The site on this target asks a binder to satisfy two kinds of chemistry at once. It is built mostly from helices, and a greasy strip that includes target residues Val27, Leu28, Ala77 and Leu81 runs between charged side chains, among them target Glu23, Arg80, Arg85 and Glu88. A binder must cover the strip with hydrophobic surface while giving the charged groups suitable partners, since burying a charge without one is costly.

The target was 5-carboxymethyl-2-hydroxymuconate delta-isomerase from bacteria, an enzyme of aromatic compound breakdown; the sequence shown may be a single domain of it. The binder was a nanobody, a single-domain antibody fragment. Structures and outcomes alike were computed, not measured: the effect of each sequence change was inferred from how favorably a structure prediction model judged the interface. Whether any of these designs binds in reality is unknown.

Target sequence: MPHFVIDCSENILEHYSEAYILEQIHVLANSSGLFNEKDIKVRMNPFSTYLVANQREDFIHIFSHIMQGRTTEQKAALSRLVVTRLIELLPSFSHITMNVAEFEKATYCNRNTM
Starting nanobody sequence: DVQLVESGGGLVQAGGSLGLSCAASGTINRYSIVGWYRQAPGKQREMVATSLSGDRLYYADSAKGRFTISRDNAKNTVYLQMNSLKPEDTAVYYCNYFEISGGLGPSSYWGQGTQVTVSS

The two are predicted to dock like this:
Amino acid sequence: MPHFVIDCSENILEHYSEAYILEQIHVLANSSGLFNEKDIKVRMNPFSTYLVANQREDFIHIFSHIMQGRTTEQKAALSRLVVTRLIELLPSFSHITMNVAEFEKATYCNRNTM
Amino acid sequence: DVQLVESGGGLVQAGGSLGLSCAASGTINRYSIVGWYRQAPGKQREMVATSLSGDRLYYADSAKGRFTISRDNAKNTVYLQMNSLKPEDTAVYYCNYFEISGGLGPSSYWGQGTQVTVSS
């Protein structure tokens, strides 16, 4: 059930293929030990039009949503893991960020719980 | 700090095989993410194969069925067996250790690369 949505400036694709970025996020998420691998979902939105601080500056942000029940420390470790790797991969990007939000279990529905 | 030394690269004919190895100079946490990456001239770097703790393995589509990553944690060494090589496998191959540590945060180490050239 964890979802990782990559919003970024499209010039990231001058550095790495989409497949590479998607697989890096998948591998990092799986390495956290927080998820069943087959439940991890990763997708990417490269934007051609954007502003950061009212300027056309390079950015990448990972929106993540995971099921409630992890500790704050576990969630912080997840975002630190991903951001640390992205800083290495994109040393010219000054805007590299990730958040970790939670699904409320009582309102989360999927095909198998119907 | 960890230094990585790749070996086993070289020239091979299409259809042939090569075995790459990557030896670490220091102790590597067995929970580290280890992998092989490659970059051809004028192309972006791509993941070839990745190994996680607990023997979880990932392969790029271009490598599935032909390449095998393995690791020997006691020797701090990771291997890439490449079979059925194609000219499009020509690239510099790099190993990477990405260590997940609690106290100082994650650390990443890259080797200098080994050239693999596949002639048609």
């Amino acid at each position: 059930m964890p979802h990782f949505v990559i919003d970024c400036s499209e010039n990231i694709l001058e550095h790495y293929s989409e497949a590479y970025i998607l697989e890096q996020i998948h591998v990092l998420a799986n390495s956290s030990g927080l998820f069943n691998e087959k439940d991890i979902k990763v997708r990417m939105n490269p934007f051609s039009t954007y502003l950061v601080a009212n300027q056309r500056e390079d950015f990448i942000h990972i929106f993540s949503h995971i099921m409630q029940g992890r500790t704050t420390e576990q969630k912080a470790a997840l975002s630190r893991l991903v951001v640390t790797r992205l800083i290495e991969l994109l040393p010219s990007f000054s805007h590299i960020t990730m958040n970790v939000a939670e699904f409320e279990k009582a309102t989360y529905c999927n095909r198998n719980t119907m | 700090d960890v230094q990585l030394v790749e070996s086993g690269g070289g020239l091979v004919q299409a259809g042939g095989s090569l075995g790459l190895s990557c030896a670490a100079s220091g102790t590597i946490n067995r929970y580290s993410i280890v992998g092989w990456y490659r970059q051809a001239p004028g192309k972006q770097r791509e993941m070839v194969a990745t190994s996680l703790s607990g023997d979880r393995l990932y392969y790029a589509d271009s490598a599935k069925g032909r390449f095998t990553i393995s690791r020997d944690n006691a020797k701090n060494t990771v291997y890439l067996q490449m079979n059925s090589l194609k000219p499009e496998d020509t690239a510099v191959y790099y190993c990477n250790y990405f260590e997940i540590s609690g106290g100082l945060g994650p650390s990443s180490y890259w080797g200098q690369g080994t050239q693999v050239t596949v002639s048609s």

Residues were numbered sequentially along each chain, not by an antibody numbering scheme. In the modelled starting complex, binder Phe98, in the third binding loop (CDR3), lay against target Leu28, Leu81 and Arg85. Nearby in CDR3, Ile100 covered target Ser31 and Leu81, and Pro106 covered target Leu81 and Thr84. Binder Ile33, in CDR1, met target Val27. The polar contacts were hydrogen bonds from binder Tyr37 and Asn96 to target Arg85, and from binder Ser108 to target Glu88. This nanobody was the first parent, the running best against which each new design was compared.

The first design combined p.Thr50Arg and p.Leu52Gln in CDR2 with p.Asn96Met in CDR3. Status of the triple mutant: predicted affinity diminished by a large margin versus the parent, which was kept. In the parent, Thr50 had no lasting contact with the target, Leu52 only grazed target Val27, and Asn96 hydrogen-bonded to target Arg85. The variant could not be placed reliably, so its own contacts are unknown. One plausible factor is that methionine cannot replace the polar group that asparagine offered to the arginine, although the three mutations were not separated.

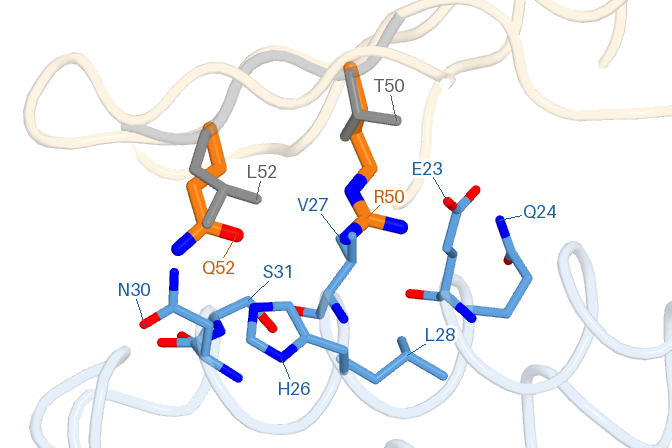
Close-up of p.Leu52Gln and p.Thr50Arg, with the variant laid onto the earlier design's pose; the old side chains are gray, the new ones orange, and the target residues, including Glu23, Gln24, Val27 and Leu28, blue. Only one of the repeated predictions is pictured each time, with dashes for its possible hydrogen bonds; only those that persist from model to model count as bonds in the text.

The next design paired p.Tyr58Asn in CDR2 with p.Ile100Leu in CDR3. Checked in silico, the pair looked like a binder downgrade, and the parent stayed in place. Tyr58 had made no lasting contact in the parent, whereas Ile100 sat against target Ser31 and Leu81. Leucine is as greasy as isoleucine but branches differently, so a poorer fit at position 100 may have contributed. With no dependable pose for the variant, that remains a guess.

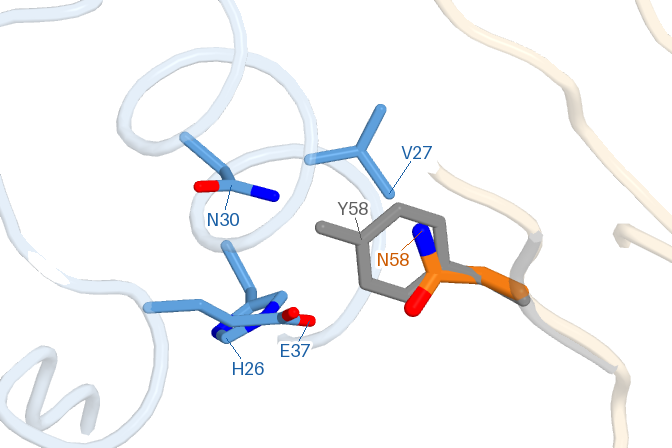
Close-up of p.Tyr58Asn, with the variant laid onto the earlier design's pose, near target His26, Val27, Asn30 and Glu37.

Then came p.Leu52Tyr with p.Phe98Leu. One would expect this double mutant to bind the target more weakly than the parent, which was therefore retained. Leu52 had touched target Val27 only lightly, while Phe98 covered target Leu28, Leu81 and Arg85. Leucine at position 98 stays hydrophobic but gives up the broad, flat aromatic ring, which may have cost coverage of that patch. The model gave no trustworthy placement in which to check this.

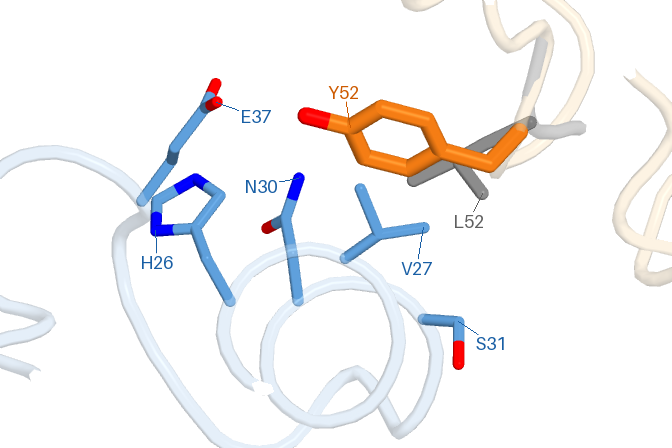
Close-up of p.Leu52Tyr, with the variant laid onto the earlier design's pose, near target His26, Val27, Asn30, Ser31 and Glu37.

Three CDR2 positions were changed together in the following design: p.Thr50Asn, p.Leu52Lys and p.Tyr58Arg. Status of this variant: predicted affinity diminished greatly versus the parent, and none of the three was carried forward. Of the original residues, only Leu52 came near the target, through its slight contact with target Val27. Lysine put a positive charge where a greasy side chain had faced a greasy neighbor, a likely mismatch. No reliable pose emerged, so the share owed to each mutation is unresolved.

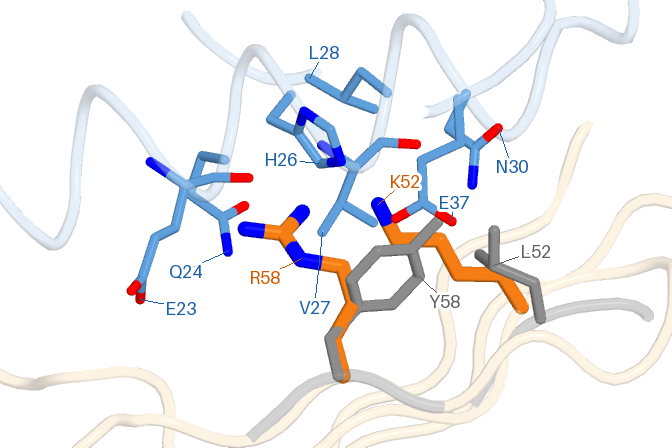
Close-up of p.Tyr58Arg and p.Leu52Lys, with the variant laid onto the earlier design's pose, near target Glu23, Gln24, Val27, Leu28 and Glu37.

p.Tyr58Asn was tested again, this time with p.Gly105Ile in CDR3. Checked in silico, the combination looked like a downgrade from the parent, which remained unchanged. Tyr58 still had no lasting target contact to lose, and Gly105 made only a marginal one with target Arg80. Isoleucine is far bulkier than glycine and restricts the chain more, so it may have disturbed the loop. The variant's position was too uncertain to show whether it did.

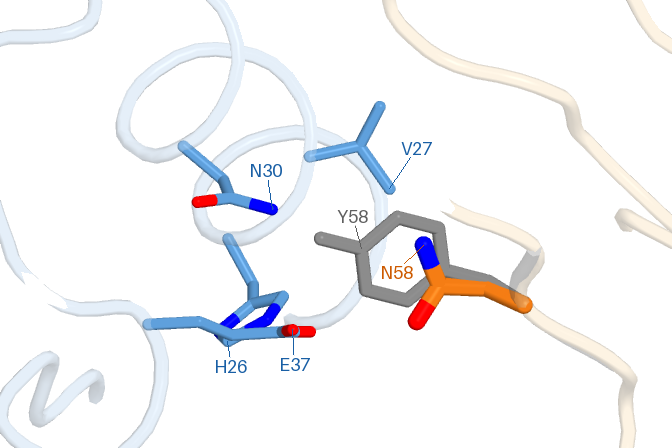
Close-up of p.Tyr58Asn, with the variant laid onto the earlier design's pose, near target His26, Val27, Asn30 and Glu37.

Two glycines were replaced next, through p.Gly54Glu in CDR2 and p.Gly102Pro in CDR3. One would expect this variant to bind the target more tightly than the parent, and both mutations were carried forward. Neither the old nor the new residues made lasting target contacts, so direct contact does not explain the gain. Proline is stiffer than glycine and may have helped hold CDR3 in a suitable shape. In the new parent's model, the unmutated Tyr58 now lay against target Ala19, Tyr20 and Glu23, with hydrogen bonds to the backbone of target Ala19 and to target Glu23.

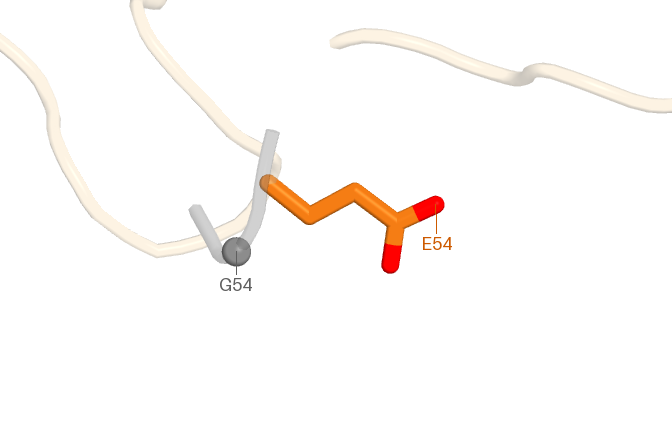
Close-up of p.Gly54Glu, with the old binder laid onto the new pose; no target residue is close enough to be drawn.

On this new parent, p.Tyr31Asn in CDR1 was combined with p.Tyr58Lys in CDR2. Status of the pair: predicted affinity diminished versus the parent, and neither mutation was kept. Tyr31 had only brushed target Ser31, but Tyr58 now had the packing and hydrogen bonds just described. Lysine could in principle attract target Glu23, yet it has no aromatic ring with which to cover target Ala19 and Tyr20. That loss is a reasonable suspect, though the variant had no dependable pose.

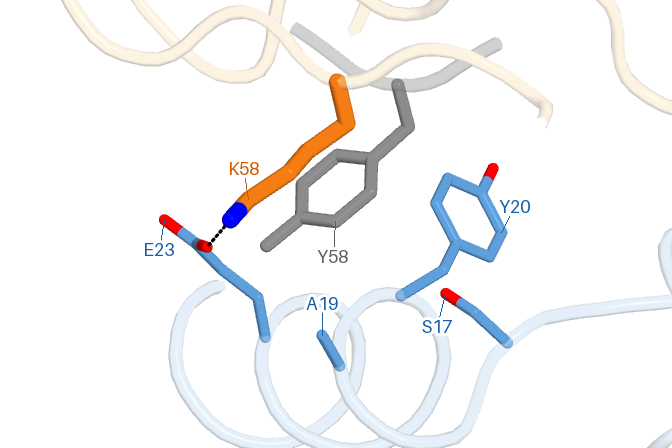
Close-up of p.Tyr58Lys near target Ser17, Ala19, Tyr20 and Glu23.

The next design joined p.Tyr58Leu to p.Pro106Arg, in CDR2 and CDR3 respectively. Checked in silico, it looked like a severe binder downgrade, and the parent was retained. Leucine removed both the ring and the hydroxyl of Tyr58, while arginine replaced a proline that had rested on target Leu81 and Thr84. Placing a charged side chain beside the greasy Leu81 may have been unfavorable. The two effects could not be told apart, and the model did not settle on a pose.

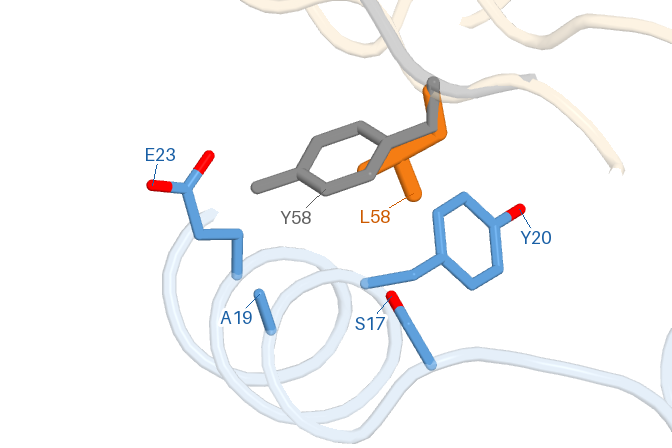
Close-up of p.Tyr58Leu, with the variant laid onto the earlier design's pose, near target Ser17, Ala19, Tyr20 and Glu23.

p.Tyr31Asn returned, now accompanied by p.Gly105Arg in CDR3. One would expect this variant to bind the target more tightly than the parent, and both mutations were carried forward. Asn31 made the same slight contact with target Ser31 that Tyr31 had made. Arg105 lay along target Arg80 even though both are positively charged, and binder Phe98 gained contact with target Thr84. The extra packing may have outweighed the repulsion, but the contacts do not settle the matter.

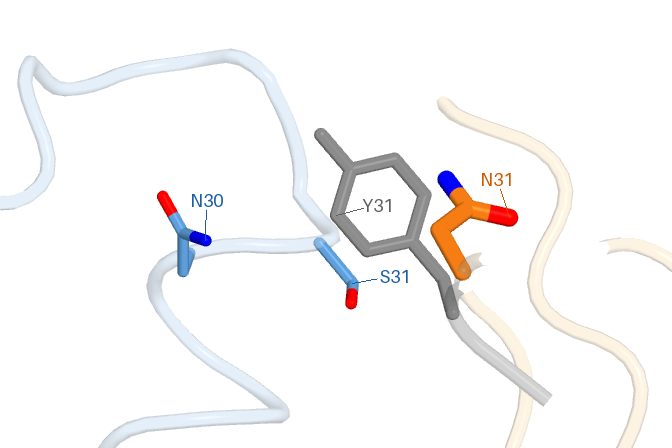
Close-up of p.Tyr31Asn near target Asn30 and Ser31.

Three CDR3 mutations followed together: p.Asn96Glu, p.Pro102Thr and p.Arg105Asp. Status of the triple mutant: predicted affinity diminished versus the parent, which stayed as it was. On paper the charges looked attractive, because Glu96 formed a salt bridge with target Arg85 and Asp105 formed one with target Arg80. However, Glu96 also came close to target Glu88, and Thr102 lost the contact that Pro102 had made with target Ser32. Binder Ile33 lost target Val27, and Phe98 lost target Glu88, although Ser108 gained packing there. Repulsion between the two glutamates may have offset some of the benefit of the salt bridges.

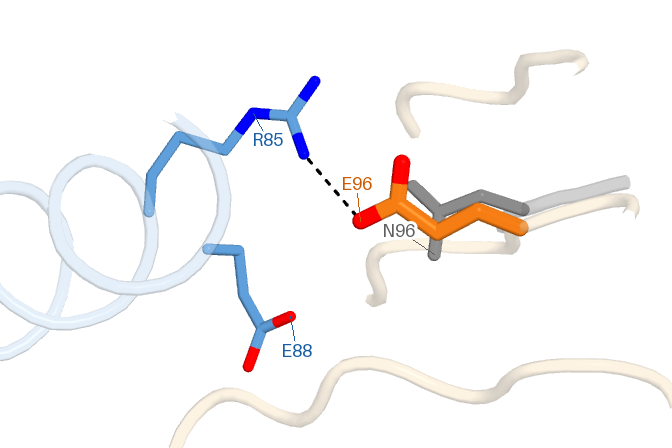
Close-up of p.Asn96Glu near target Arg85 and Glu88.

The following design carried p.Leu57Thr in CDR2 with p.Arg105Tyr and p.Pro106Ala in CDR3. Checked in silico, it looked like a downgrade, and the parent was kept. Position 57 had no lasting target contact before or after. Tyr105 lost the packing against target Arg80, and Ala106 kept only a faint touch on target Leu81, losing Thr84. Binder Leu104 picked up target Ser32 and Ala77. Alanine is smaller than proline, so reduced coverage at position 106 is a plausible contributor, but not an isolated one.

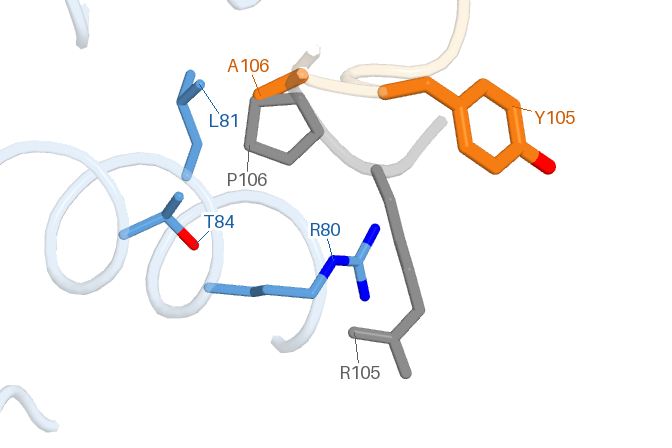
Close-up of p.Pro106Ala and p.Arg105Tyr near target Arg80, Leu81 and Thr84.

Three more CDR3 residues were then changed: p.Glu99His, p.Ser101Gly and p.Leu104Gly. One would expect this variant to bind the target more tightly than the parent, and all three mutations were carried forward. Positions 99 and 101 made no lasting contact in either version. Gly104 gained only a slight touch on target Ala77 and Leu81, while Arg105 lost its packing on target Arg80. The contacts therefore do not account for the gain; added loop flexibility from the two glycines is one possibility.

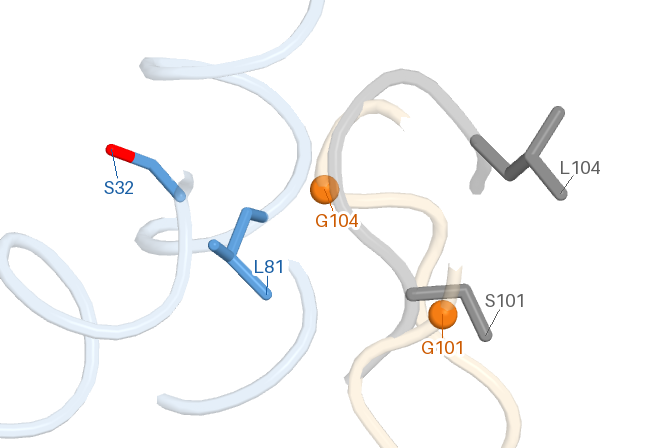
Close-up of p.Leu104Gly and p.Ser101Gly, with the old binder laid onto the new pose, near target Ser32 and Leu81.

Next, p.Leu52Phe and p.Tyr58Ser in CDR2 were combined with p.Phe98Thr in CDR3. Status of this design: predicted affinity fell far below that of the parent, which was retained. In that parent, Leu52 had come to cover target Tyr20, Glu23, Gln24 and Val27. Tyr58 covered target Ala19, Tyr20 and Glu23, and Phe98 reached target Leu28, Leu81, Thr84, Arg85 and Glu88. Serine and threonine are much smaller than the aromatic residues they replaced, so lost coverage is a likely factor. There was no reliable pose to divide the blame.

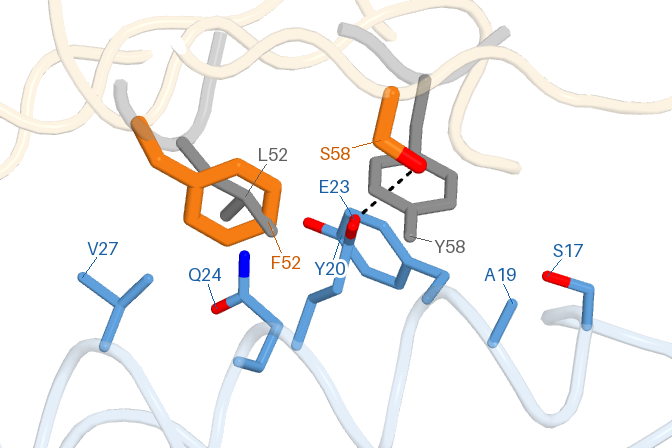
Close-up of p.Leu52Phe and p.Tyr58Ser near target Ser17, Ala19, Tyr20, Glu23, Gln24 and Val27.

Another triple mutant brought together p.Tyr58Asn, p.Phe98Ile and p.Pro106Thr. Checked in silico, it looked like a marked downgrade, leaving the parent unchanged. All three original residues had sat against the target: Tyr58 near Glu23, Phe98 over the Leu28 and Leu81 region, and Pro106 on Leu81 and Thr84. Two aromatic rings were lost at once, which may have stripped away much of the packing surface. The variant's pose was again too uncertain to test that idea.

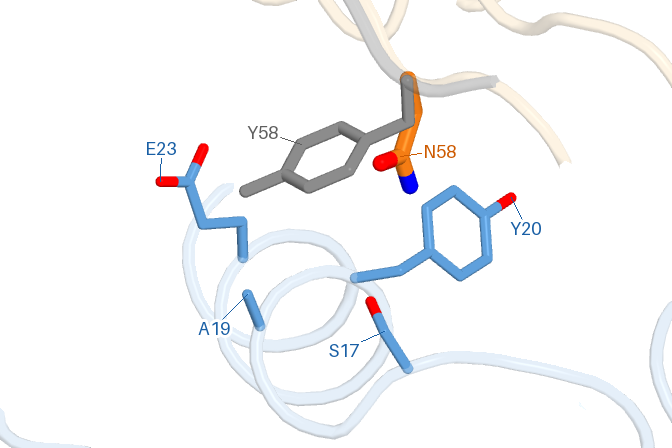
Close-up of p.Tyr58Asn, with the variant laid onto the earlier design's pose, near target Ser17, Ala19, Tyr20 and Glu23.

A gentler change at position 58, p.Tyr58His, was tried with p.Gly104Leu. One would expect this variant to bind the target about as tightly as the parent; with no gain predicted, the parent was kept. His58 preserved the contacts with target Ala19, Tyr20 and Glu23, including the hydrogen bond to Glu23. Leu104 packed against target Ser32 and Ala77, while Phe98 lost target Thr84. Histidine is also aromatic and polar, which fits its ability to stand in for tyrosine here.

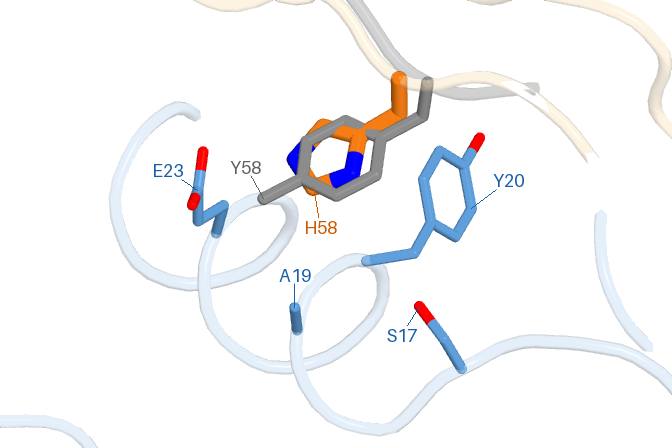
Close-up of p.Tyr58His near target Ser17, Ala19, Tyr20 and Glu23.

Two phenylalanines entered CDR2 in the following design, p.Leu52Phe and p.Tyr58Phe. Status of the pair: predicted affinity improved over the parent, and both mutations were carried forward. Phe52 covered the same target residues as Leu52, namely Tyr20, Glu23, Gln24 and Val27. Phe58 kept the packing of Tyr58 but gave up its hydrogen bond to target Glu23. Elsewhere, binder Met47 gained target Tyr20 and Trp110 gained a hydrogen bond to target Glu88, while Phe98 lost target Thr84. The larger greasy surface of Phe52 may have helped compensate for the missing hydrogen bond.

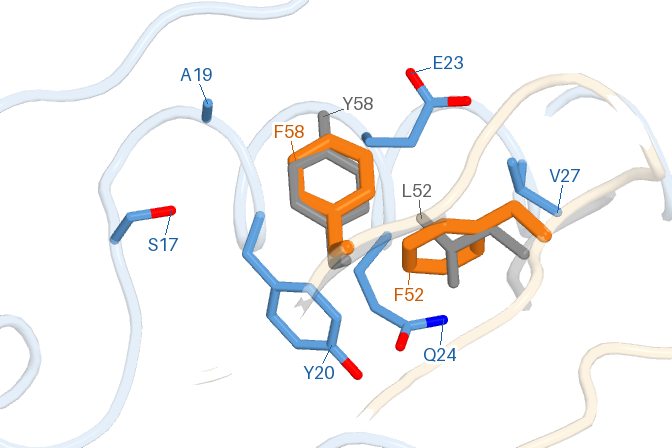
Close-up of p.Leu52Phe and p.Tyr58Phe near target Ser17, Ala19, Tyr20, Glu23, Gln24 and Val27.

In CDR3, p.Phe98Ala was then joined to p.Ile100Val. Checked in silico, the pair looked like a large binder downgrade, and the parent stayed. Val100 kept the contacts of Ile100 with target Ser31 and Leu81. Ala98, by contrast, retained only a faint touch on target Arg85 and lost Leu28 and Leu81, while binder Tyr37 lost target Leu89. The contacts point toward the missing phenyl ring as the main cost, although the mutations were not tested apart.

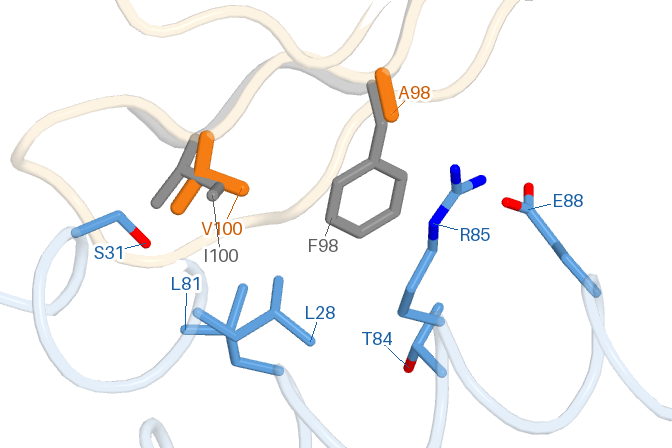
Close-up of p.Phe98Ala and p.Ile100Val near target Leu28, Ser31, Leu81, Thr84, Arg85 and Glu88.

The last design reversed the two CDR2 phenylalanines, p.Phe52Leu and p.Phe58Tyr, and added p.Pro106Asn in CDR3. One would expect this variant to bind the target much more weakly than the parent, which was left unchanged. Tyr58 regained its hydrogen bond to target Glu23, but Leu52 lost target Tyr20, Asn106 lost target Thr84, and Trp110 lost its hydrogen bond to target Glu88. Exchanging greasy proline for polar asparagine beside target Leu81 may have added to the cost of the reversal.

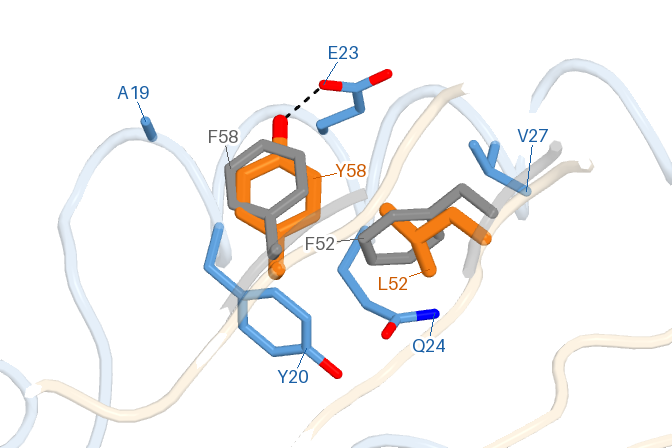
Close-up of p.Phe52Leu and p.Phe58Tyr near target Ala19, Tyr20, Glu23, Gln24 and Val27.

The overall best was thus the design that gained Phe52 and Phe58, on top of the mutations at positions 31, 54, 99, 101, 102, 104 and 105. It was predicted to bind far better than the starting nanobody, with a confidently modelled interface.

Best nanobody sequence: DVQLVESGGGLVQAGGSLGLSCAASGTINRNSIVGWYRQAPGKQREMVATSFSEDRLFYADSAKGRFTISRDNAKNTVYLQMNSLKPEDTAVYYCNYFHIGPGGRPSSYWGQGTQVTVSS

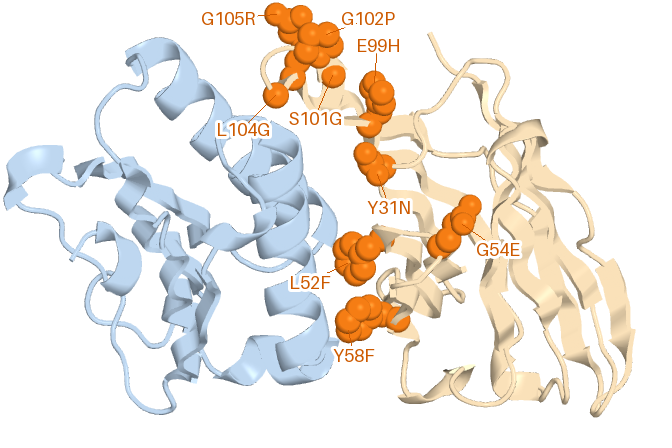
The whole modelled complex, with the target pale blue, the binder pale orange, and the side chains that differ from the start shown as orange spheres.

Taken together, the predictions favor a binder that lays aromatic and greasy side chains over the helices and reserves polar groups for the charged residues. Position 98 gave the most consistent signal: phenylalanine covered target Leu28, Leu81 and Arg85, and every design that replaced it, with leucine, threonine, isoleucine or alanine, fared worse. Position 58 favored an aromatic residue over target Ala19, Tyr20 and Glu23. Phenylalanine and tyrosine both served, and histidine held even alongside Leu104, whereas asparagine, lysine, leucine, arginine and serine appeared only in weaker designs. Position 52 suited phenylalanine or leucine; glutamine, lysine and tyrosine all came with losses.

Proline at position 106 was worth keeping against target Leu81 and Thr84, since arginine, alanine, threonine and asparagine each coincided with a decline. Isoleucine at position 100 was also the safer choice, although valine preserved its contacts. Asparagine at position 96 offered target Arg85 a hydrogen bond without the negative charge that brought glutamate close to target Glu88. In the best model, binder Tyr37 also hydrogen-bonded to target Arg85, Arg56 formed a salt bridge with target Glu23, and Ser108 and Trp110 hydrogen-bonded to target Glu88. Those four residues were never varied, so their importance is inferred from contacts alone.

The predictions advise against shrinking the aromatic residues, putting charge at position 106, or assuming that a new salt bridge will pay for lost packing. The gains from the loop changes at positions 54, 99, 101, 102, 104 and 105 are less instructive, because they arrived in groups and their contacts explain little. Nearly all these lessons come from combined mutations, so they are best treated as well-founded starting points for single-mutation tests and, ultimately, for measurement.